User: The target is the regulatory subunit of cAMP-dependent protein kinase: MYEAFLEEVPLLSSLKPYERSKIADALDTIKYPAEHTIIAEGDPGDAFYLLESGEAAAYKRGIDGPTKHYKRGDYFGELALLDDKPRQASVIAKTDVKVAQLGRDGFKRLLGPVEDIMRRTEYGVPEGQTKLEASEE

The starting design is an 80-residue minibinder: SPEEAALEEELEKLKRAYRFLQVLLQILEARIERYRDDRDSPKYREYVRIYGGIEVLKEEVEAAIREVEAEIREERAREQ

Where do they meet?

Reply: Two binder helices cover a largely hydrophobic patch. The first lies across target Leu27, Phe48, Tyr75 and Leu82, the second against target Ile23 and Val114. Salt bridges to target Arg20, Glu52 and Asp83 line the rim. All structures and effects on binding here are computed, not measured.

User: What does Leu14Phe + Glu60Leu do to the binder?

Reply: Predicted affinity is essentially unchanged, so the starting design remains the current lead. Leu14 only grazes target Arg20, while Glu60 hydrogen-bonds to target Ser13 and Ser14. Leucine cannot make those bonds, but the variant's pose is too uncertain to interpret.

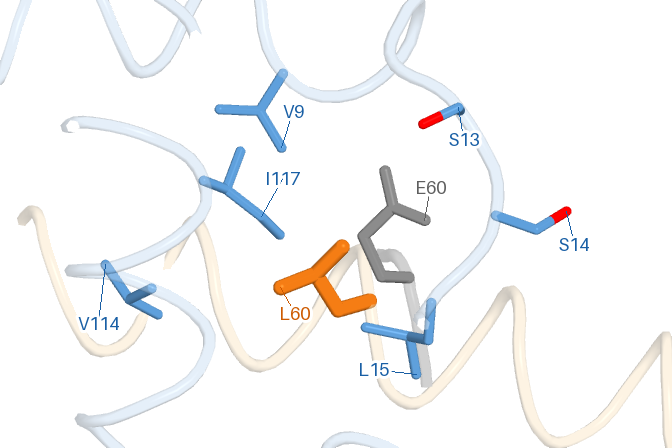
Glu60Leu near target Ser13 and Ser14, with the old side chain gray, the new one orange and target residues blue. The close-ups each come from a single predicted structure, whose polar contacts are dashed; the text follows the consensus of the predictions, so the two can differ.

User: And Arg16Lys + Leu24Ile + Ile50Val?

Reply: The score is about level. Lys16 keeps arginine's links to target Thr29 and Glu52, but loses packing on target Leu27 and Ala100 and nears the like-charged target Lys98. Ile24 still meets target Phe48, and Val50 gives up only a marginal contact.

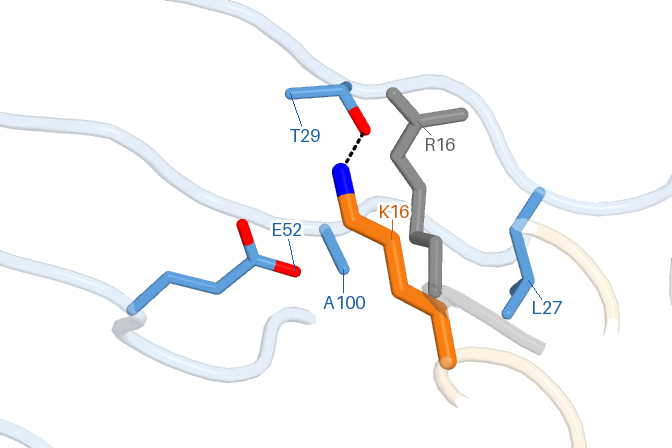
Arg16Lys among target Leu27, Thr29, Glu52 and Ala100.

User: What about Glu59Phe?

Reply: The calculation is indifferent. Glu59 has no lasting contact, whereas phenylalanine reaches target Leu6. The pose shifts, bringing binder Val48 and Tyr51 onto target Tyr2 and taking binder Phe20 off target Tyr49, so gains and losses may cancel.

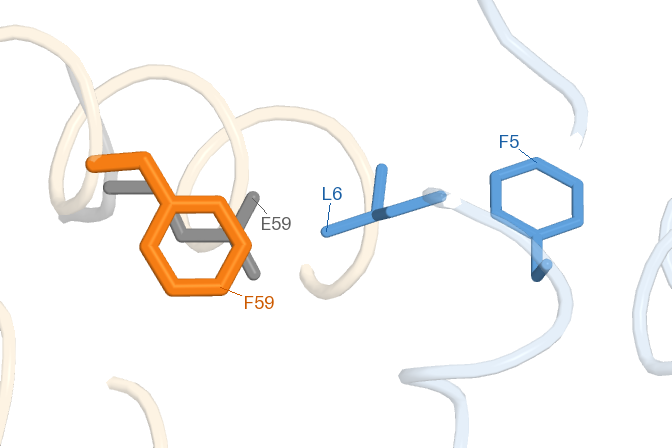
Glu59Phe beside target Phe5 and Leu6.

User: Val23Phe + Ile27Asn + Val68Glu?

Reply: Predicted affinity is lower, and no reliable pose emerges. Val23 lies against target Phe48 and Tyr75, and Ile27 against target Tyr75, Glu78 and Leu82; Val68 is peripheral. Phenylalanine may crowd the aromatic rings, or asparagine may cover that surface poorly.

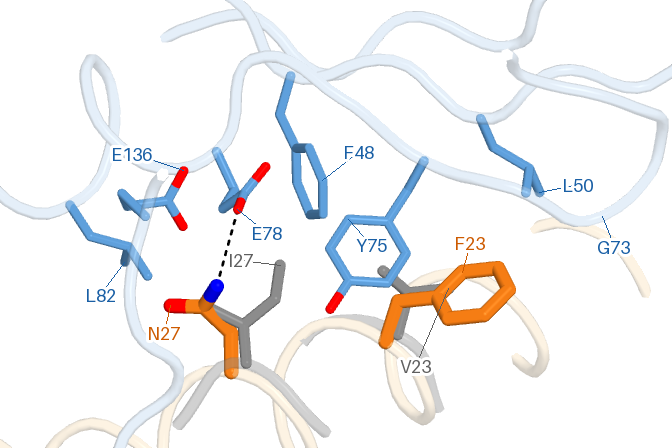
Ile27Asn + Val23Phe near target Phe48, Tyr75, Glu78 and Leu82.

User: How does Val23Trp + Glu60Leu fare?

Reply: It is disfavored by the calculation, with an uncertain pose. Glu60Leu also appears in a neutral variant, so suspicion falls on tryptophan, probably too bulky for valine's place against target Phe48 and Tyr75.

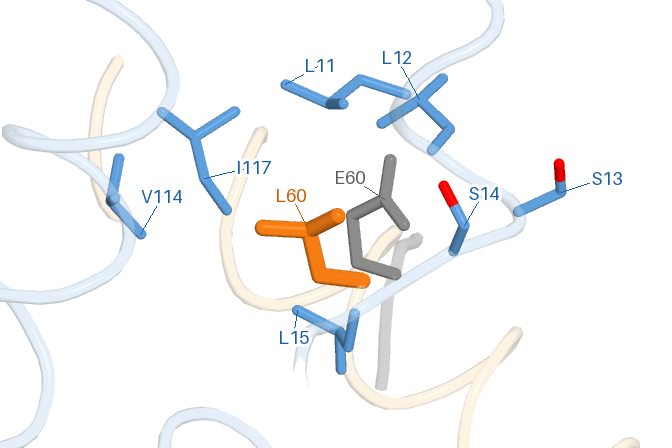
Glu60Leu beside target Ser13, Ser14 and Leu15.

User: Phe20Tyr + Val23Thr + Leu57Ala?

Reply: These swaps are predicted to destabilize the complex. Phe20 fills a pocket lined by target Leu27, Phe48, Leu50, Ala100 and Leu102, and Leu57 covers target Ile23 and Val114. Adding two hydroxyls to greasy surroundings and trimming the leucine could each cost something, though the new pose is unresolved.

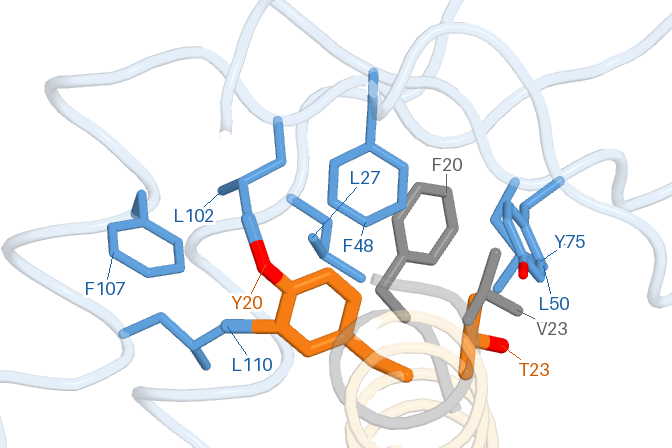
Phe20Tyr + Val23Thr near target Leu27, Phe48, Tyr75 and Leu102.

User: And Phe20Met + Leu21Asp + Gln26Thr?

Reply: This variant is inferior by the score and has no dependable pose. Besides changing the pocket residue, it alters light contacts with target Leu110 and Tyr75. Asp21 could put a charge beside that leucine, but no swap can be singled out.

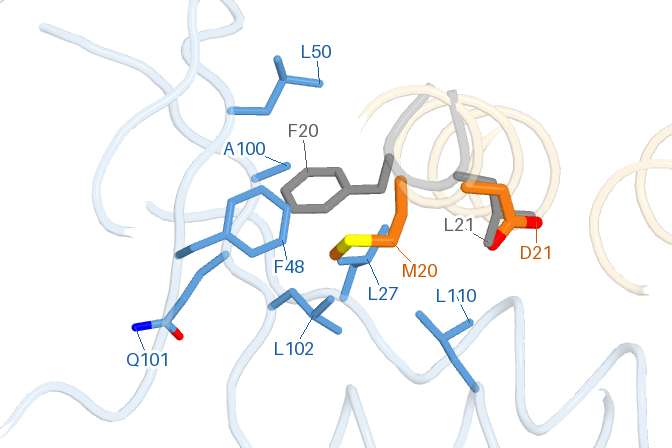
Phe20Met + Leu21Asp laid onto the earlier pose, near target Phe48, Leu102 and Leu110.

User: What about Leu14Lys + Ala64Val?

Reply: The pair is expected to reduce affinity. Both original residues sit by target Arg20, which lysine might repel. Valine also suits a helix less well than alanine. With the pose unsettled, both explanations are tentative.

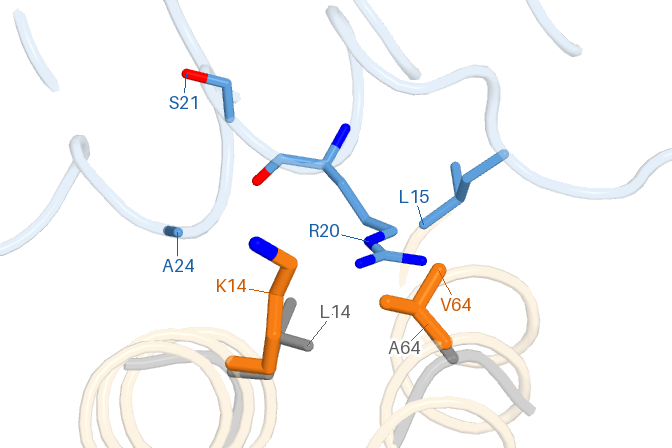
Leu14Lys + Ala64Val laid onto the earlier pose, around target Arg20.

User: Ala17Lys + Leu57Ile?

Reply: Predicted affinity is lower, without a trustworthy pose. Ala17 just reaches target Ile23 and Leu27, an unlikely home for a charge. Isoleucine branches closer to the backbone than leucine and may fit target Ile23 and Val114 differently.

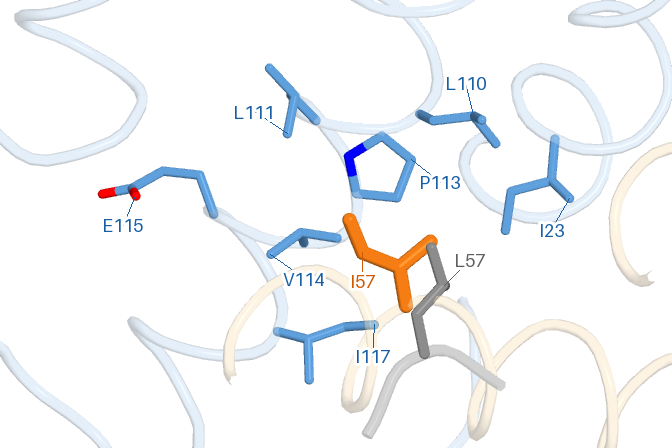
Leu57Ile laid onto the earlier pose, near target Ile23, Leu111 and Val114.

User: How about Ala17Val + Phe20Trp + Ala64Tyr?

Reply: The score hardly moves, and the starting design still leads. Val17 rests more fully on target Ile23 and Leu27, Trp20 keeps most pocket contacts, and Tyr64 stays against target Arg20. The extra bulk seems tolerated but unrewarded.

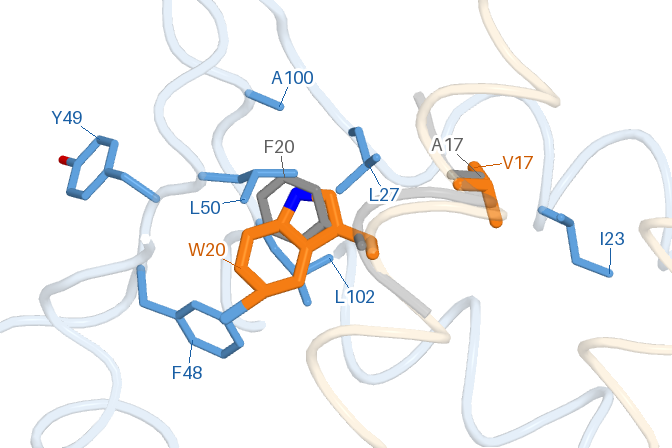
Phe20Trp + Ala17Val near target Ile23, Leu27, Phe48 and Leu102.

User: And Glu46Arg?

Reply: Predicted affinity is higher, making this the current lead. Glu46 has no stable contact, and arginine merely brushes target Leu82, so contacts explain little. Reversing the charge may suit a region that includes target Asp83.

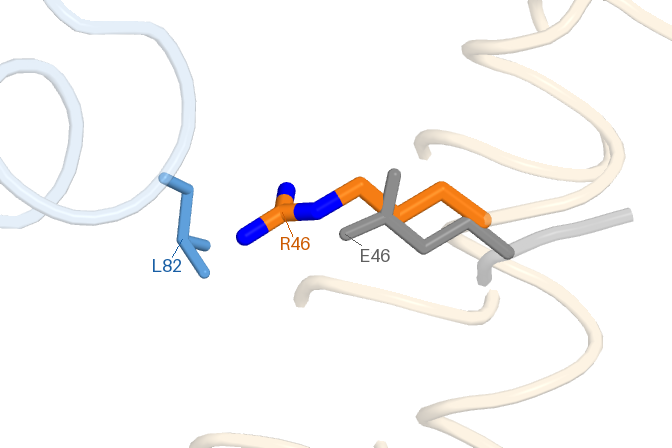
Glu46Arg beside target Leu82.

User: Val23Ala + Ile27Pro?

Reply: The calculation strongly disfavors it and finds no convincing pose. In the current lead, both positions cover target Tyr75, and Ile27 also meets target Glu78. Alanine offers less surface, while proline lacks the backbone hydrogen a helix needs and probably distorts it.

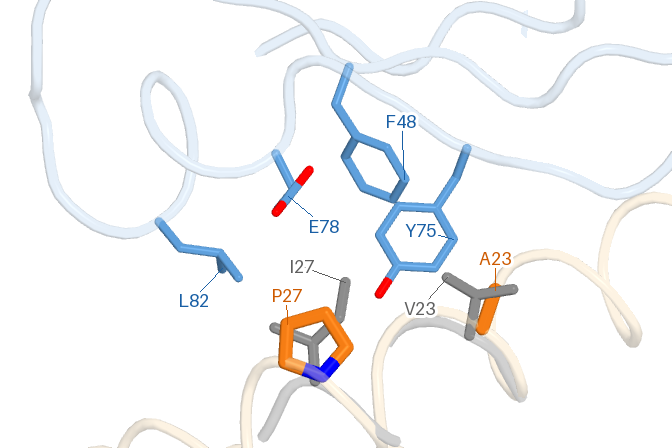
Ile27Pro + Val23Ala laid onto the earlier pose, near target Tyr75 and Glu78.

User: What does Phe20Met + Gly53Met do?

Reply: It is predicted to stabilize the complex and becomes the current lead. Met20 stays in the pocket, though it loses target Tyr49 and Leu50. Where Gly53 hardly reaches the target, methionine lies across target Leu111, Val114 and Glu115. Binder Val23 also picks up target Phe48. Filling the space at 53 is a plausible cause, but neither swap is tested alone.

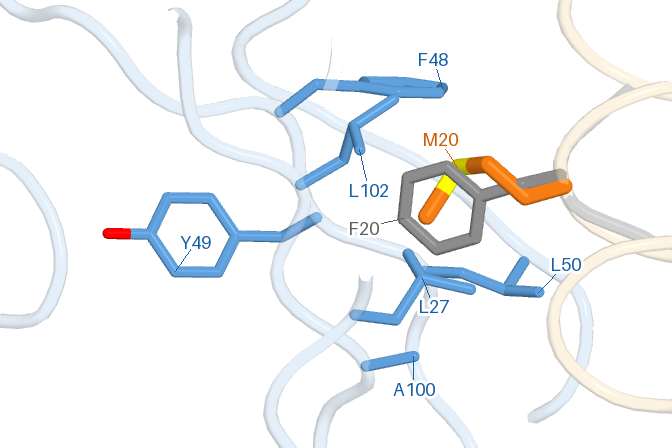
Phe20Met among target Leu27, Phe48, Ala100 and Leu102.

User: Asp37Gly + Ile54Thr + Glu60Ile?

Reply: Predicted affinity is much lower, and the pose is doubtful. Asp37 is a loop residue without steady contacts, Ile54 leans on target Leu111, and Glu60 bonds to target Ser13 and Ser14. Since a variant carrying Leu60 is neutral, losing those bonds may not be the whole story; a polar Thr54 or looser loop could contribute.

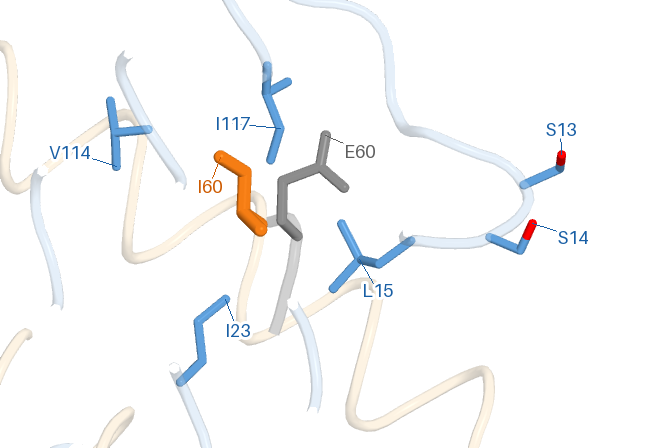
Glu60Ile near target Ser13, Ser14 and Ile117.

User: And Val23Ile + Ile27Thr + Ile50Leu?

Reply: This variant is superior by the score, and all three swaps carry forward. Ile23 keeps target Phe48 and Tyr75, while Thr27 leaves those rings, retains target Glu78 and gains target Leu82. Leu50 makes only glancing contacts. The pose shifts, settling binder Leu14 on target Ile23 and binder Ala17 on target Leu27 while breaking salt bridges to target Asp25 and Glu52. The benefit may come from this reseating.

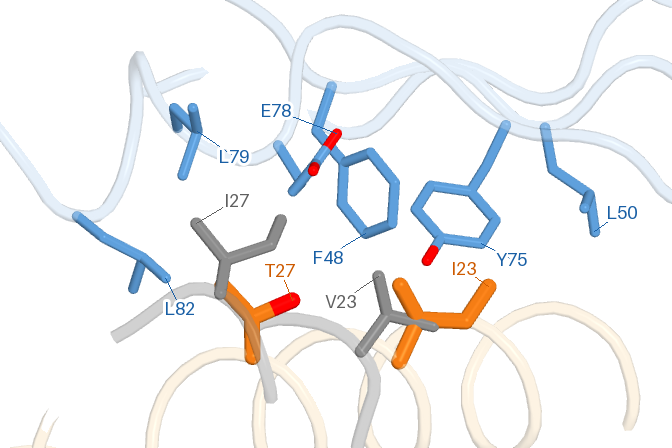
Ile27Thr + Val23Ile near target Phe48, Tyr75, Glu78 and Leu82.

User: Thr27Ile + Ala30Pro + Arg31Leu?

Reply: These swaps are expected to reduce affinity sharply. Ile27 regains target Tyr75, but Leu31 forfeits arginine's salt bridge with target Asp83, and Pro30, without touching the target, likely strains the helix. Earlier leads carry Ile27, making the other two likelier causes.

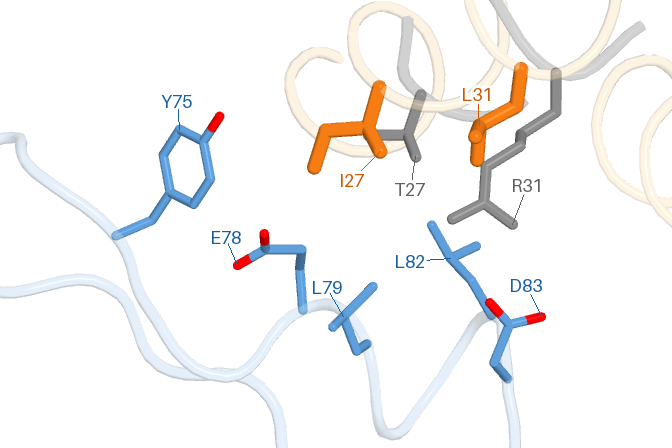
Thr27Ile + Arg31Leu near target Tyr75, Leu82 and Asp83.

User: What about Arg16Leu + Arg31Lys + Val56Ala?

Reply: It is far inferior by the score, with no clear pose. Leucine cannot replace Arg16's salt bridge to target Glu52, lysine may reach target Asp83 less well than Arg31, and alanine offers target Val114 less than Val56 does. Their shares cannot be separated.

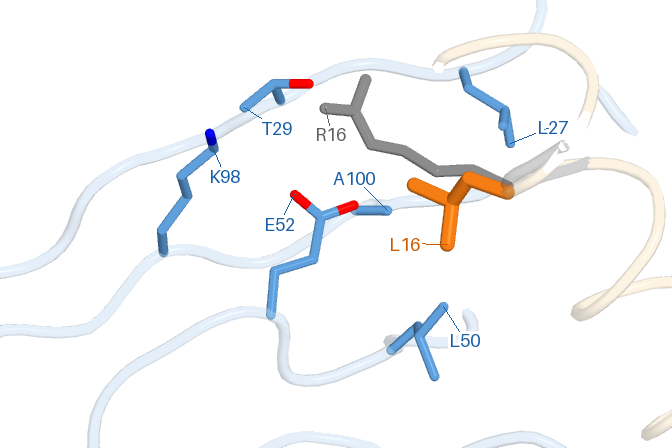
Arg16Leu laid onto the earlier pose, near target Leu27, Glu52 and Lys98.

User: How does Ala17Ile + Tyr35Leu + Gly52Ser fare?

Reply: It is expected to enhance affinity and takes over as the current lead. Ala17 meets only target Leu27, whereas isoleucine adds target Ile23 and Ala24. Position 35 stays clear of the target, and Ser52, like glycine, skims target Met118. Binder Arg46 also gains a salt bridge with target Asp83. Ile17 looks the likeliest contributor, though it is not isolated.

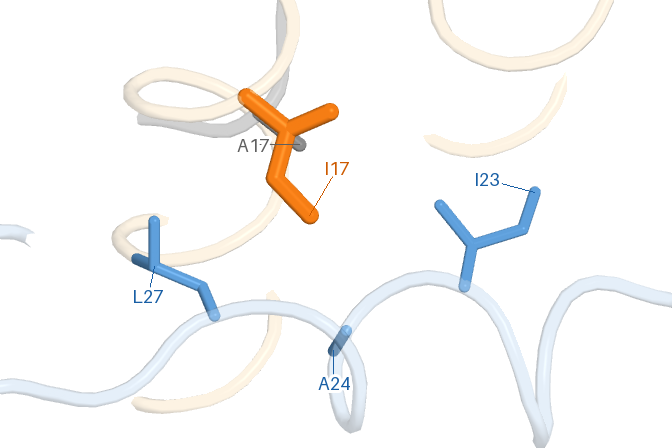
Ala17Ile against target Ile23, Ala24 and Leu27.

User: And Leu24Glu?

Reply: Predicted affinity is about the same, so the current lead keeps its leucine. Glutamate retains target Phe48, Glu78 and Leu82 but loses target Phe107. The contacts do not explain why a charge is tolerated beside target Glu78.

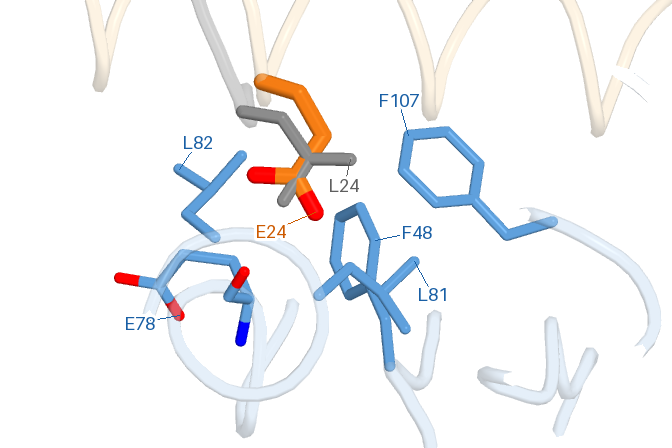
Leu24Glu among target Phe48, Glu78, Leu82 and Phe107.

User: Which design is best overall?

Reply: The one combining Ala17Ile + Phe20Met + Val23Ile + Ile27Thr + Tyr35Leu + Glu46Arg + Ile50Leu + Gly52Ser + Gly53Met. Its predicted affinity is far higher than the starting design's, and its interface is modelled with confidence.

Its sequence is: SPEEAALEEELEKLKRIYRMLQILLQTLEARIERLRDDRDSPKYRRYVRLYSMIEVLKEEVEAAIREVEAEIREERAREQ

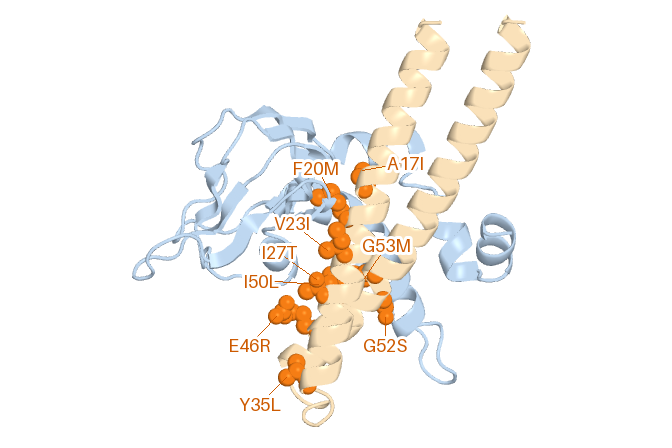
The final complex, with the target pale blue, the binder pale orange and changed side chains as orange spheres.

User: What does this target want from a binder?

Reply: The predictions favor a hydrophobic center with fitted side chains. On the binder's first helix, that means isoleucine at 17 against target Ile23 and Leu27, methionine or an aromatic such as phenylalanine at 20 in the pocket by target Phe48 and Leu102, and a medium, branched residue at 23 against target Tyr75. Threonine suffices at 27. On the second helix, Leu50, Met53, Ile54, Val56 and Leu57 cover target Leu82 and the stretch from target Phe107 to Met118.

At the rim, they favor positive binder residues facing target acids: position 16 toward Glu52, and arginines at 31 and 46 toward Asp83. Binder Glu67 pairs with target Arg20.

They disfavor variants with proline in the first helix, large aromatics at 23, charges at 17 or 21, or lost salt bridges at 16 and 31. Most of these swaps come in combinations, so each warning is an inference.